Changing a nanobody against a bacterial AMP-binding enzyme C-terminal domain

The target is an AMP-binding enzyme C-terminal domain-containing protein from bacteria.

Target sequence: MITGRNKDIIIRGGENISAKEVEELIGSHPKVDQVAVVGMPDPILGERVCAFLKPRGNETITFEEIISFLKEKKTSVLYLPERIEIIDEIPLTNVGKVDKKRLKQWIAEKLIQEGKMKTDG

Starting nanobody, numbered sequentially along the chain: QVQLQESGGGLVEAGGSLRLSCLGSGLTSSIIAMGWFRQAPGKEREFVASIQSLDDRTNYADSVKGRFTISRDNAKNTVYLQMSSLKPEDTAVYYCAGAQRNRPTVWGQGTQVTVSS

Predicted complex (target, then binder):
Amino acid sequence: MITGRNKDIIIRGGENISAKEVEELIGSHPKVDQVAVVGMPDPILGERVCAFLKPRGNETITFEEIISFLKEKKTSVLYLPERIEIIDEIPLTNVGKVDKKRLKQWIAEKLIQEGKMKTDG
Amino acid sequence: QVQLQESGGGLVEAGGSLRLSCLGSGLTSSIIAMGWFRQAPGKEREFVASIQSLDDRTNYADSVKGRFTISRDNAKNTVYLQMSSLKPEDTAVYYCAGAQRNRPTVWGQGTQVTVSS
């Protein structure tokens, strides 16, 4: 009775965003080798869009560069990521699929650390 | 850098009304959504209401739905929380917060609201 596959949905401020669609858009950028998109926790919106990017070769990629690329393609504002993270290797599960649970844990931890630094500062 | 400053808190009798303001300064163009939160003594901070900058879509906690209204005035860089039919349970420090693209959420310092019987 498994008819619905995991849709990989990010719920951002009540909007359902397909992580796969965001991945396809960002993955079309010539500097991007691999991309994995996950939801990250957000106190105002519930979840926000975070894209993990593996650059092609020795390329450097900035957040602004990705946003500009997506805007040139007339992408809906809802599909623009709120954060990118450059990563050397996108983690895989034992069966060779992208390990989005690990990516979600990683960004959640990073956000907590950023909050601690602001609290101490 | 974005800074947020709340105002409009105070003492009000149950059944009364109060309007909170949240003034933004700095690079406010980076804010994509604003929210109001509240924290009563000894409790965790809880969500009250939010408004998204692009389309003014709002969301409310069940406990305030129908009584509170969030709105904004872009010309003044200000977000409001109109509170009506106030109850003693609404007593808390109220914080505004702004979601920023590619930056951490910014928080104001808070304004006290006290609702007496």
């Amino acid at each position: 009775m498994i008819t619905g596959r995991n849709k990989d949905i990010i719920i951002r401020g009540g909007e359902n965003i397909s992580a796969k669609e965001v991945e396809e858009l960002i993955g079309s950028h010539p500097k991007v080798d691999q991309v994995a998109v996950v939801g990250m926790p957000d106190p105002i919106l519930g979840e926000r869009v975070c894209a993990f990017l593996k650059p092609r070769g020795n390329e450097t990629i900035t957040f602004e560069e990705i946003i500009s690329f997506l805007k040139e393609k007339k992408t809906s504002v809802l599909y623009l990521p709120e954060r990118i993270e450059i990563i050397d290797e996108i983690p895989l599960t034992n069966v060779g699929k992208v390990d989005k649970k690990r990516l979600k844990q990683w960004i959640a931890e990073k956000l907590i650390q950023e909050g601690k630094m602001k609290t101490d500062g | 850098q974005v800074q947020l400053q709340e105002s409009g808190g105070g003492l009000v009798e149950a059944g009364g009304s109060l309007r909170l303001s949240c003034l933004g300064s700095g690079l406010t163009s980076s804010i994509i959504a604003m929210g109001w939160f509240r924290q009563a003594p000894g409790k965790e901070r809880e969500f009250v209401a939010s408004i998204q900058s692009l389309d003014d879509r709002t969301n409310y906690a069940d406990s305030v739905k129908g009584r509170f209204t969030i709105s904004r005035d872009n010309a003044k860089n200000t977000v409001y929380l109109q509170m009506s039919s106030l109850k003693p349970e609404d007593t808390a420090v109220y914080y505004c917060a702004g979601a920023q693209r590619n930056r951490p959420t910014v928080w104001g310092q808070g304004t006290q609201v006290t609702v007496s019987s």

Every structure and effect described here was computed, and no binding was measured.

Candidate 1. L54R/R101W changed two loops of the starting design, which served as the first reference. In CDR2, L54 lay against target V77. In CDR3, R101 contacted target F63 and E82 and hydrogen-bonded to the P81 backbone, but sat near the like charge of target R12. The pair was predicted to impair binding and was dropped. W101 met target F63, L80 and E82 without the hydrogen bond, while R54 only grazed V77. Those losses may have outweighed the relief from charge repulsion.

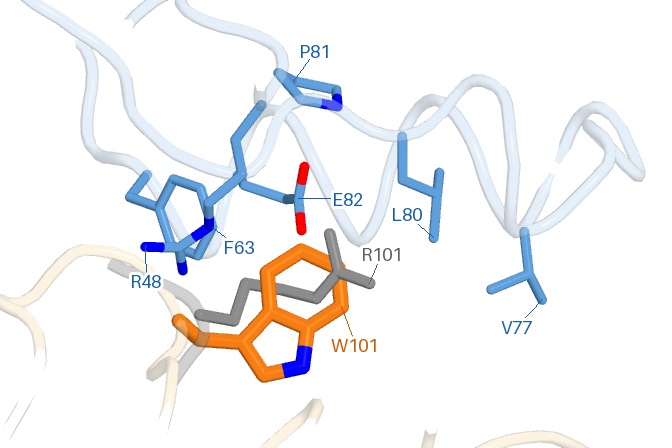
R101W with target F63, L80, P81 and E82, showing the old side chain in gray, the new one in orange and target residues in blue. In every panel, a dashed line is a polar contact in that particular model; the description keeps to bonds found in a majority of the models.

Candidate 2. In R57K/A99S/R101W, the same CDR3 tryptophan came with different partners. R57 in CDR2 had formed a salt bridge with target E15, and A99 in CDR3 had only brushed target D42, I44 and R48. Predicted binding improved, and this became the reference. K57 kept the salt bridge and hydrogen-bonded to the target's G13 backbone. S99 hydrogen-bonded to target D42 and leaned on R48, while W101 covered target L80, P81 and E82. A small hydroxyl suits a nearby carboxylate, and an indole suits a largely nonpolar patch, though the credit could not be divided among the three changes.

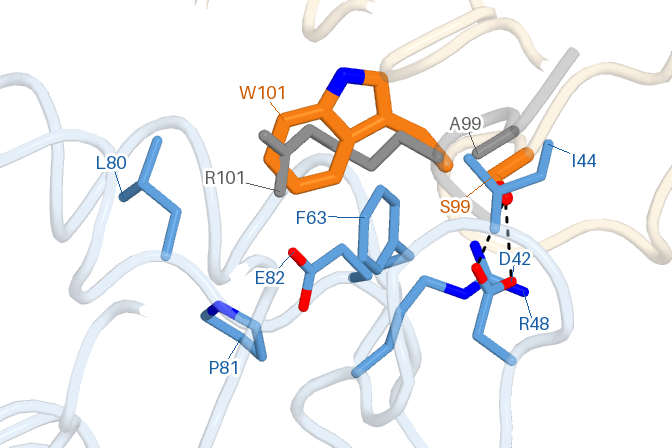
R101W and A99S with target D42, R48, L80, P81 and E82.

Candidate 3. L54I/A97V introduced two beta-branched side chains. L54 had rested on target V77, and A97 in CDR3 had made marginal contact with target I44. The changes were predicted to impair binding, so the reference stood. I54 still met V77, and both V97 and binder A33 now pressed against I44, but framework F37 lost its contact there. The extra bulk may have rearranged the packing around I44 without adding to it.

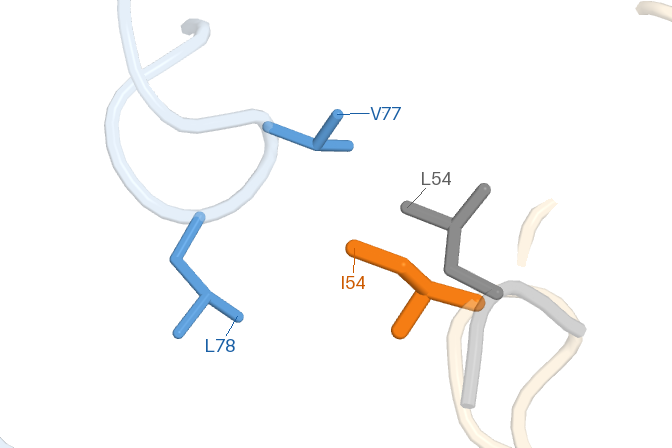
L54I with target V77 and L78.

Candidate 4. S99L/W101N/P104Y altered three CDR3 residues. S99 had engaged target D42 and R48, W101 had covered target L80 through E82, and P104 had touched target E114. Binding was predicted to be severely impaired. The nanobody could not be placed reliably, so its new contacts were unknown. Leucine cannot replace the serine's hydrogen bond, asparagine offers little nonpolar surface, and removing proline loosens a loop; any of these could have contributed.

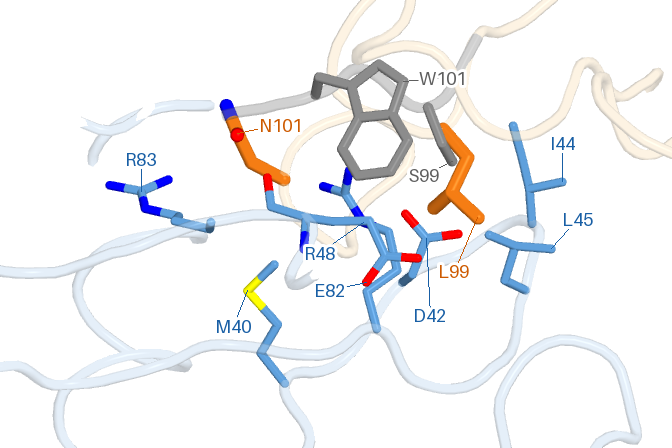
W101N and S99L, laid onto the reference pose, with target D42, R48 and E82.

Candidate 5. A33F put an aromatic ring in CDR1, where the alanine's methyl group had met target L45. This single change was predicted to impair binding greatly, and no dependable binding pose emerged. Although phenylalanine and leucine are chemically compatible, there was probably too little room for a ring at this spot.

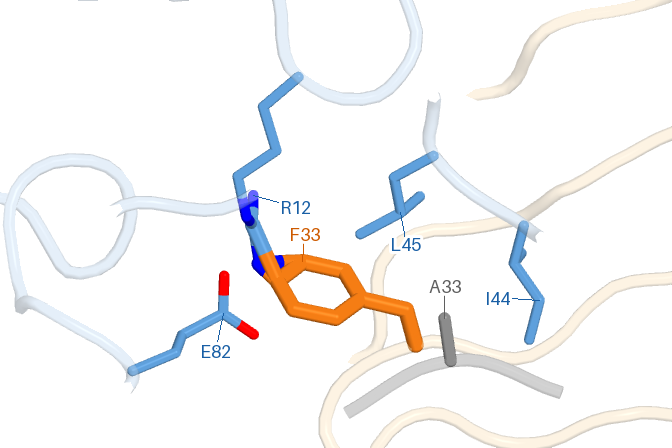
A33F with target R12, I44, L45 and E82.

Candidate 6. I32Y/W101R paired a CDR1 tyrosine with a return to the original arginine. I32 had contacted target L45 and E82, and W101 the target's L80 to E82 stretch. The prediction was for impaired binding. Y32 kept its predecessor's contacts, reached target R12 and hydrogen-bonded to target R48. R101 regained target F63 and the P81 backbone bond, but left L80 and again approached the positive R12. The arginine's drawbacks may have masked any benefit from the tyrosine.

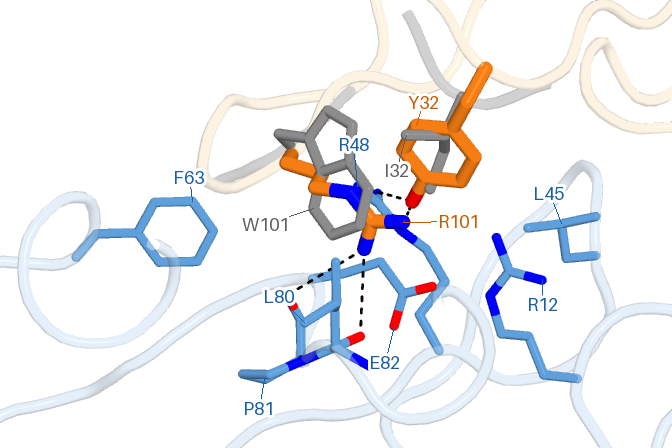
W101R and I32Y with target R12, L45, R48, F63 and P81.

Candidate 7. N102A shortened a CDR3 residue that lay against target F63 and shared a backbone-to-backbone hydrogen bond with target E82. It was predicted to impair binding. A102 still reached F63, but the backbone bond disappeared, as did the bond from binder K57 to target G13. Alanine has the same backbone groups as asparagine, so the asparagine side chain probably helped hold the loop where those groups could pair with the target.

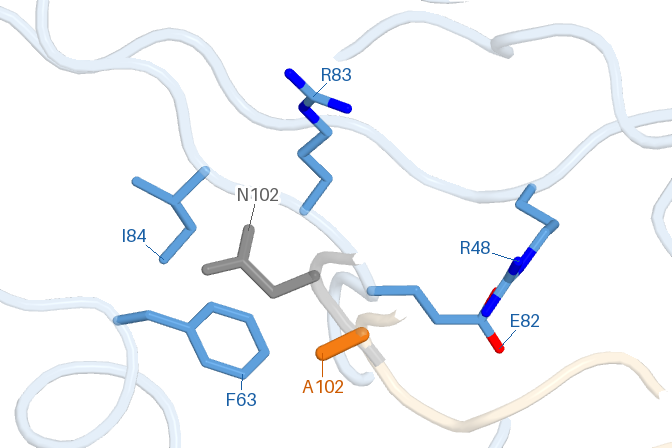
N102A with target F63, E82, R83 and I84.

Candidate 8. A97S/W101Q made two CDR3 positions more polar. A97 had skimmed target I44, while W101 had spread over target L80, P81 and E82. A large impairment of binding was predicted. S97 made closer contact with I44, but Q101 met only target F63. Giving up the indole's broad surface was a plausible cause, although a hydroxyl beside the nonpolar I44 may also have been costly.

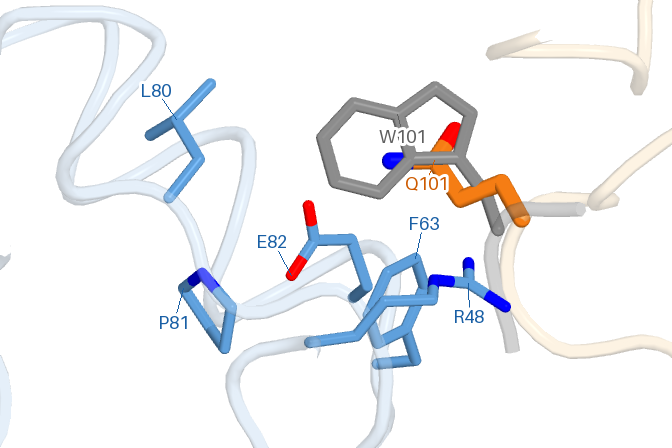
W101Q with target F63, L80, P81 and E82.

Candidate 9. W101Y/N102G changed neighbouring residues, the tryptophan over target L80 to E82 and the asparagine paired with the E82 backbone. Together they were predicted to impair binding sharply, leaving the nanobody's position uncertain. Tyrosine retains an aromatic face, whereas glycine removes a side chain and frees the backbone. This candidate alone could not show which mattered more.

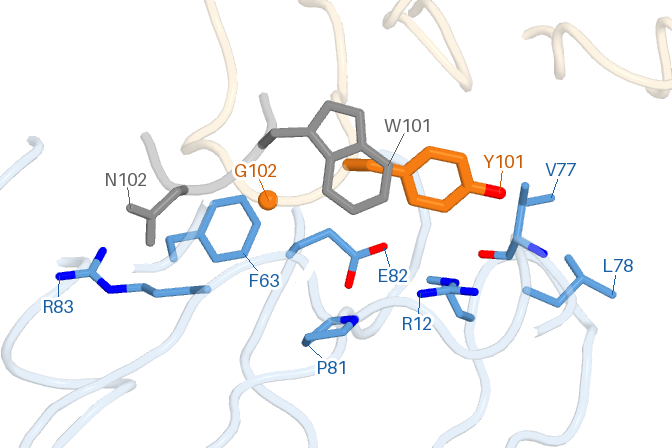
W101Y and N102G with target F63, P81 and E82.

Candidate 10. N102G came next on its own, replacing the residue that contacted target F63 and E82 while leaving W101 in place. Predicted binding was again greatly impaired. G102 made only glancing contact with target R48, F63 and E82. Elsewhere, binder I32 left target E82, binder L54 left target V77, and the salt bridge from binder K57 to target E15 broke. Losses across all three loops suggested that position 102 helped seat the whole nanobody, and that glycine could account for much of the previous result.

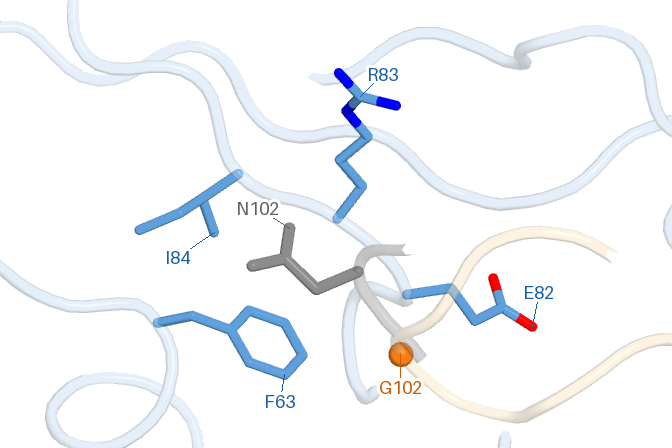
N102G with target F63, E82, R83 and I84.

Candidate 11. T105K placed a long, positive side chain late in CDR3, where threonine had rested against target P43. The change was predicted to impair binding strongly, and the complex had no trustworthy arrangement. A compact, branched residue may have suited the proline ring or supported the loop better than flexible lysine, but there were no new contacts to confirm this.

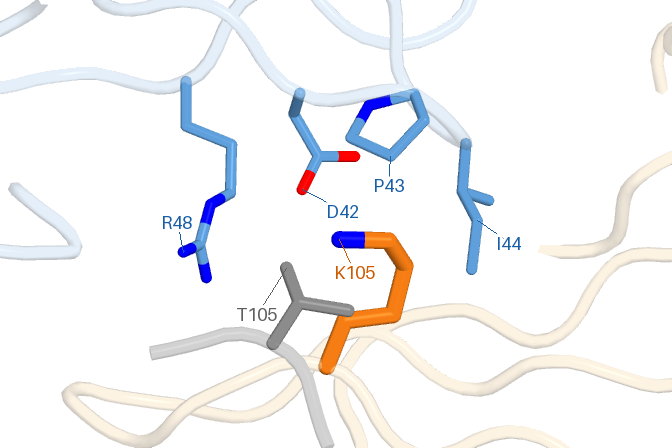
T105K with target D42, P43, I44 and R48.

Candidate 12. A33W tried the largest side chain at the CDR1 position facing target L45. Binding was predicted to be impaired, though less than with phenylalanine. W33 contacted target R12 and L45, but the nanobody adopted a different pose. This fitted the idea that the original arrangement had no space for a ring, with tryptophan accommodated only by shifting the binder.

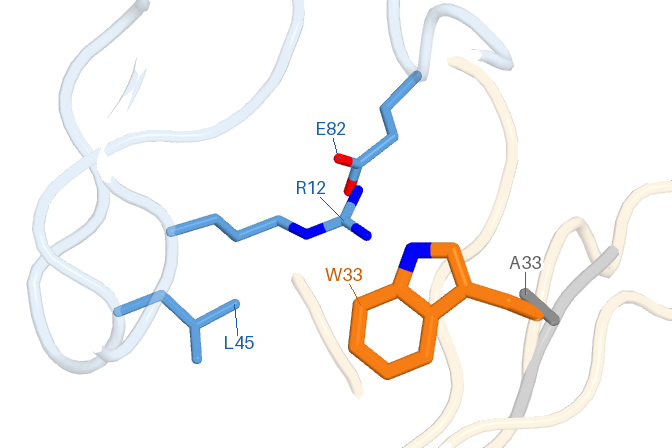
A33W with target R12, L45 and E82, with the old binder laid onto the new pose.

Candidate 13. S99Y kept a hydroxyl but moved it to the end of a large ring. The serine had hydrogen-bonded to target D42 and touched R48. Predicted binding suffered a major impairment, with no credible placement of the nanobody. Tyrosine probably could neither fit the serine's space nor present its hydroxyl to D42, a size limit consistent with the earlier leucine-containing candidate.

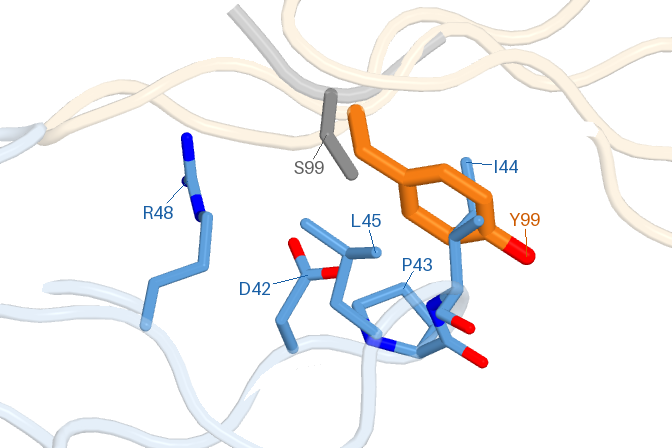
S99Y, laid onto the reference pose, with target D42, I44 and R48.

Candidate 14. W101R/N102S replaced both the indole over target L80 to E82 and the asparagine beside target F63. The combination was predicted to impair binding heavily. R101 contacted only F63, and S102 scarcely reached E82, losing the backbone bond. Binder A97 and S99 settled against target I44, while binder K57 lost its bond to target G13. Serine, though polar, apparently did not preserve the loop's register, at least alongside arginine.

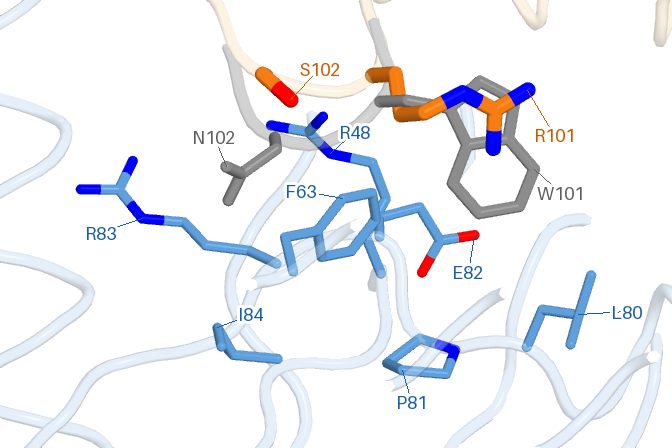
W101R and N102S with target F63, L80, P81 and E82.

Candidate 15. M34V/L54R combined a CDR1 change with the CDR2 arginine from the first candidate. M34 had made only faint contact with target I44, and L54 had lain against target V77. The pair was predicted to improve binding and became the reference. V34 remained peripheral to I44, and R54 came near the like charge of target R12, so the contacts did not explain the gain. Valine may have altered the nanobody's internal packing, but neither change was tested alone.

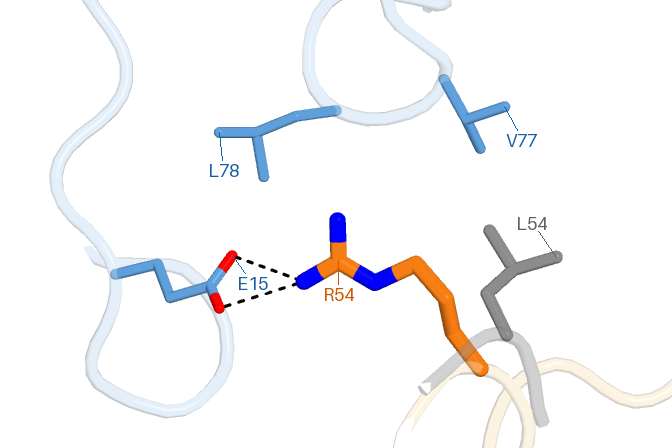
L54R with target E15, V77 and L78.

Candidate 16. G35N/S50G/K57E changed two residues at the fringe of target I44, G35 in CDR1 and S50 in CDR2, along with the lysine bonded to the target's G13 backbone. The predicted result was a large impairment of binding, with no well-defined pose. Glutamate cannot donate that hydrogen bond and would bring negative charge toward target E15. Crowding at binder position 35 or added flexibility at 50 could also have played a part.

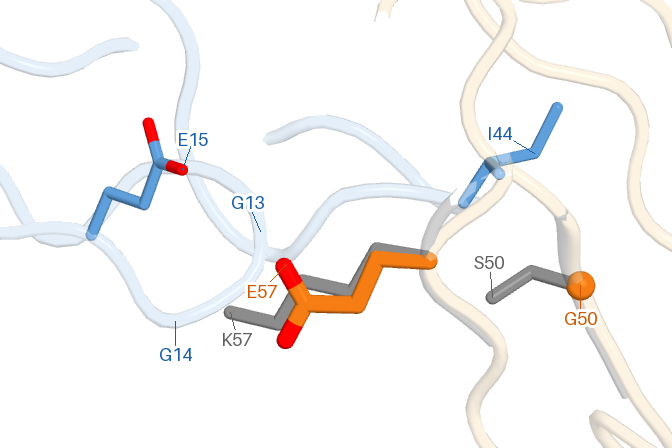
K57E and S50G, laid onto the reference pose, with target G13, E15 and I44.

Candidate 17. I31L exchanged one isomer for another at a CDR1 position with no consistent target contact. It was predicted to improve binding and was carried forward as the reference. L31 had no lasting contact either, so any effect was presumably indirect. Moving the side-chain branch away from the backbone may have helped the loop present binder I32 and A33.

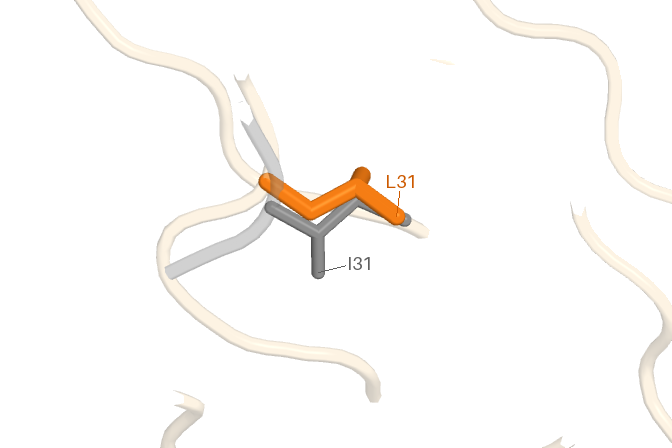
I31L, with no target residue close enough to be drawn.

Candidate 18. A33K offered a flexible, charged side chain in place of the methyl group against target L45. Binding was predicted to be badly impaired, and the nanobody found no reliable position. Like the two aromatic replacements, lysine was probably too large, and it would also carry positive charge toward a nonpolar spot near target R12 and R48.

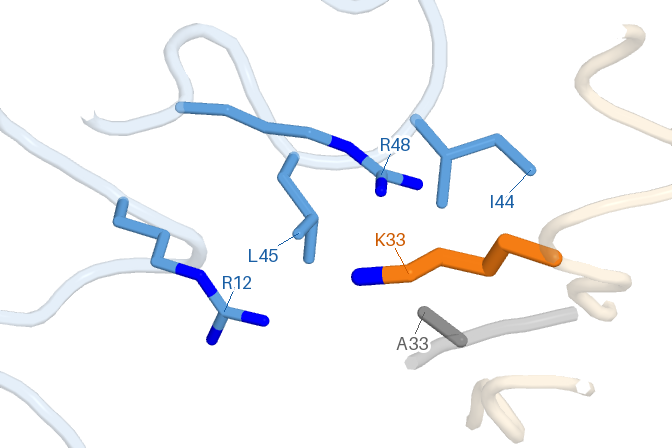
A33K with target R12, I44, L45 and R48.

Candidate 19. Q52R/S99A altered two hydrogen-bonding residues. Q52 in CDR2 had bonded to target R12 and touched L45, while S99 had bonded to target D42 and touched R48. The pair was predicted to impair binding severely, and its pose was unresolved. Arginine would likely repel R12, and alanine lacks the hydroxyl for D42. Since earlier designs docked with A99, the arginine was the stronger suspect, though it was not isolated.

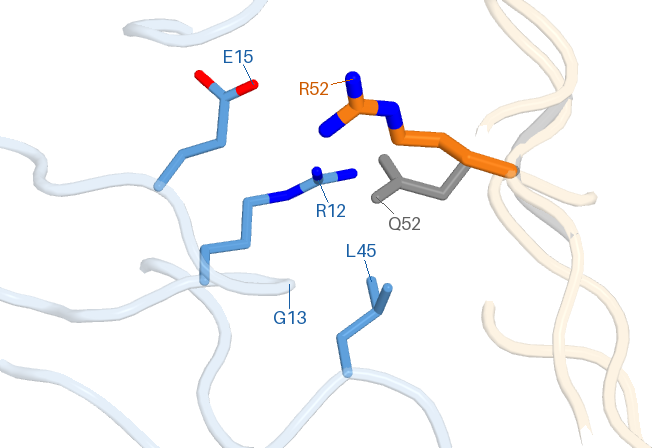
Q52R, laid onto the reference pose, with target R12, G13, E15 and L45.

Candidate 17 was the best design overall, carrying I31L/M34V/L54R/R57K/A99S/R101W. It was predicted to bind far better than the starting nanobody, with moderate confidence in the modelled interface.

Final sequence: QVQLQESGGGLVEAGGSLRLSCLGSGLTSSLIAVGWFRQAPGKEREFVASIQSRDDKTNYADSVKGRFTISRDNAKNTVYLQMSSLKPEDTAVYYCAGSQWNRPTVWGQGTQVTVSS

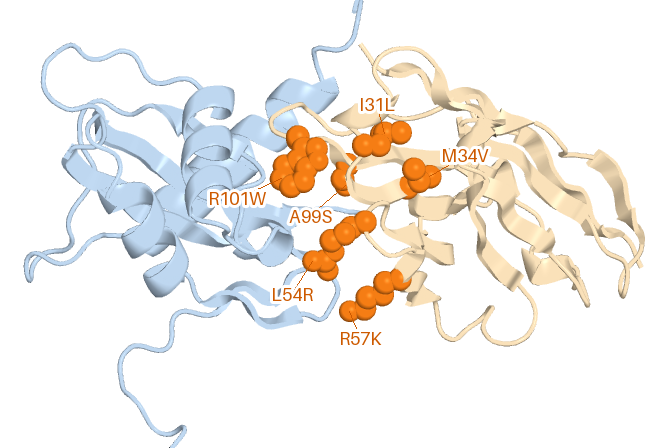
The final complex, with the target in pale blue, the binder in pale orange and the side chains that differ from the start as orange spheres.

For this target, the predictions favored an interface centred on CDR3. Binder position 99 was best served by a small hydrogen-bonding side chain for target D42, and 101 by a broad aromatic one against target F63, L80 and E82, although both gains came in a combination. Position 102 favored asparagine, which in the final model bonded to the backbones of target E82 and I84. Around these, the backbones of binder Q100 and T105 bonded to target R48 and K118, respectively.

The target's nonpolar P43, I44 and L45 patch was met by framework F37 and W107 and by a small alanine at binder position 33. In CDR2, the predictions favored neutral, polar Q52 beside target R12 and positive K57 beside target G13 and E15. Binder R54 rested against target V77 in the final model, but its own contribution was unclear, and L31 showed that a residue outside the interface could also help.

The predictions argued against bulk at binder positions 33 and 99, shrinking N102 and putting lysine at 105. Less directly, from combined changes, they disfavored positive charge at 52 or 101, negative charge at 57, and trading W101 for a smaller polar residue.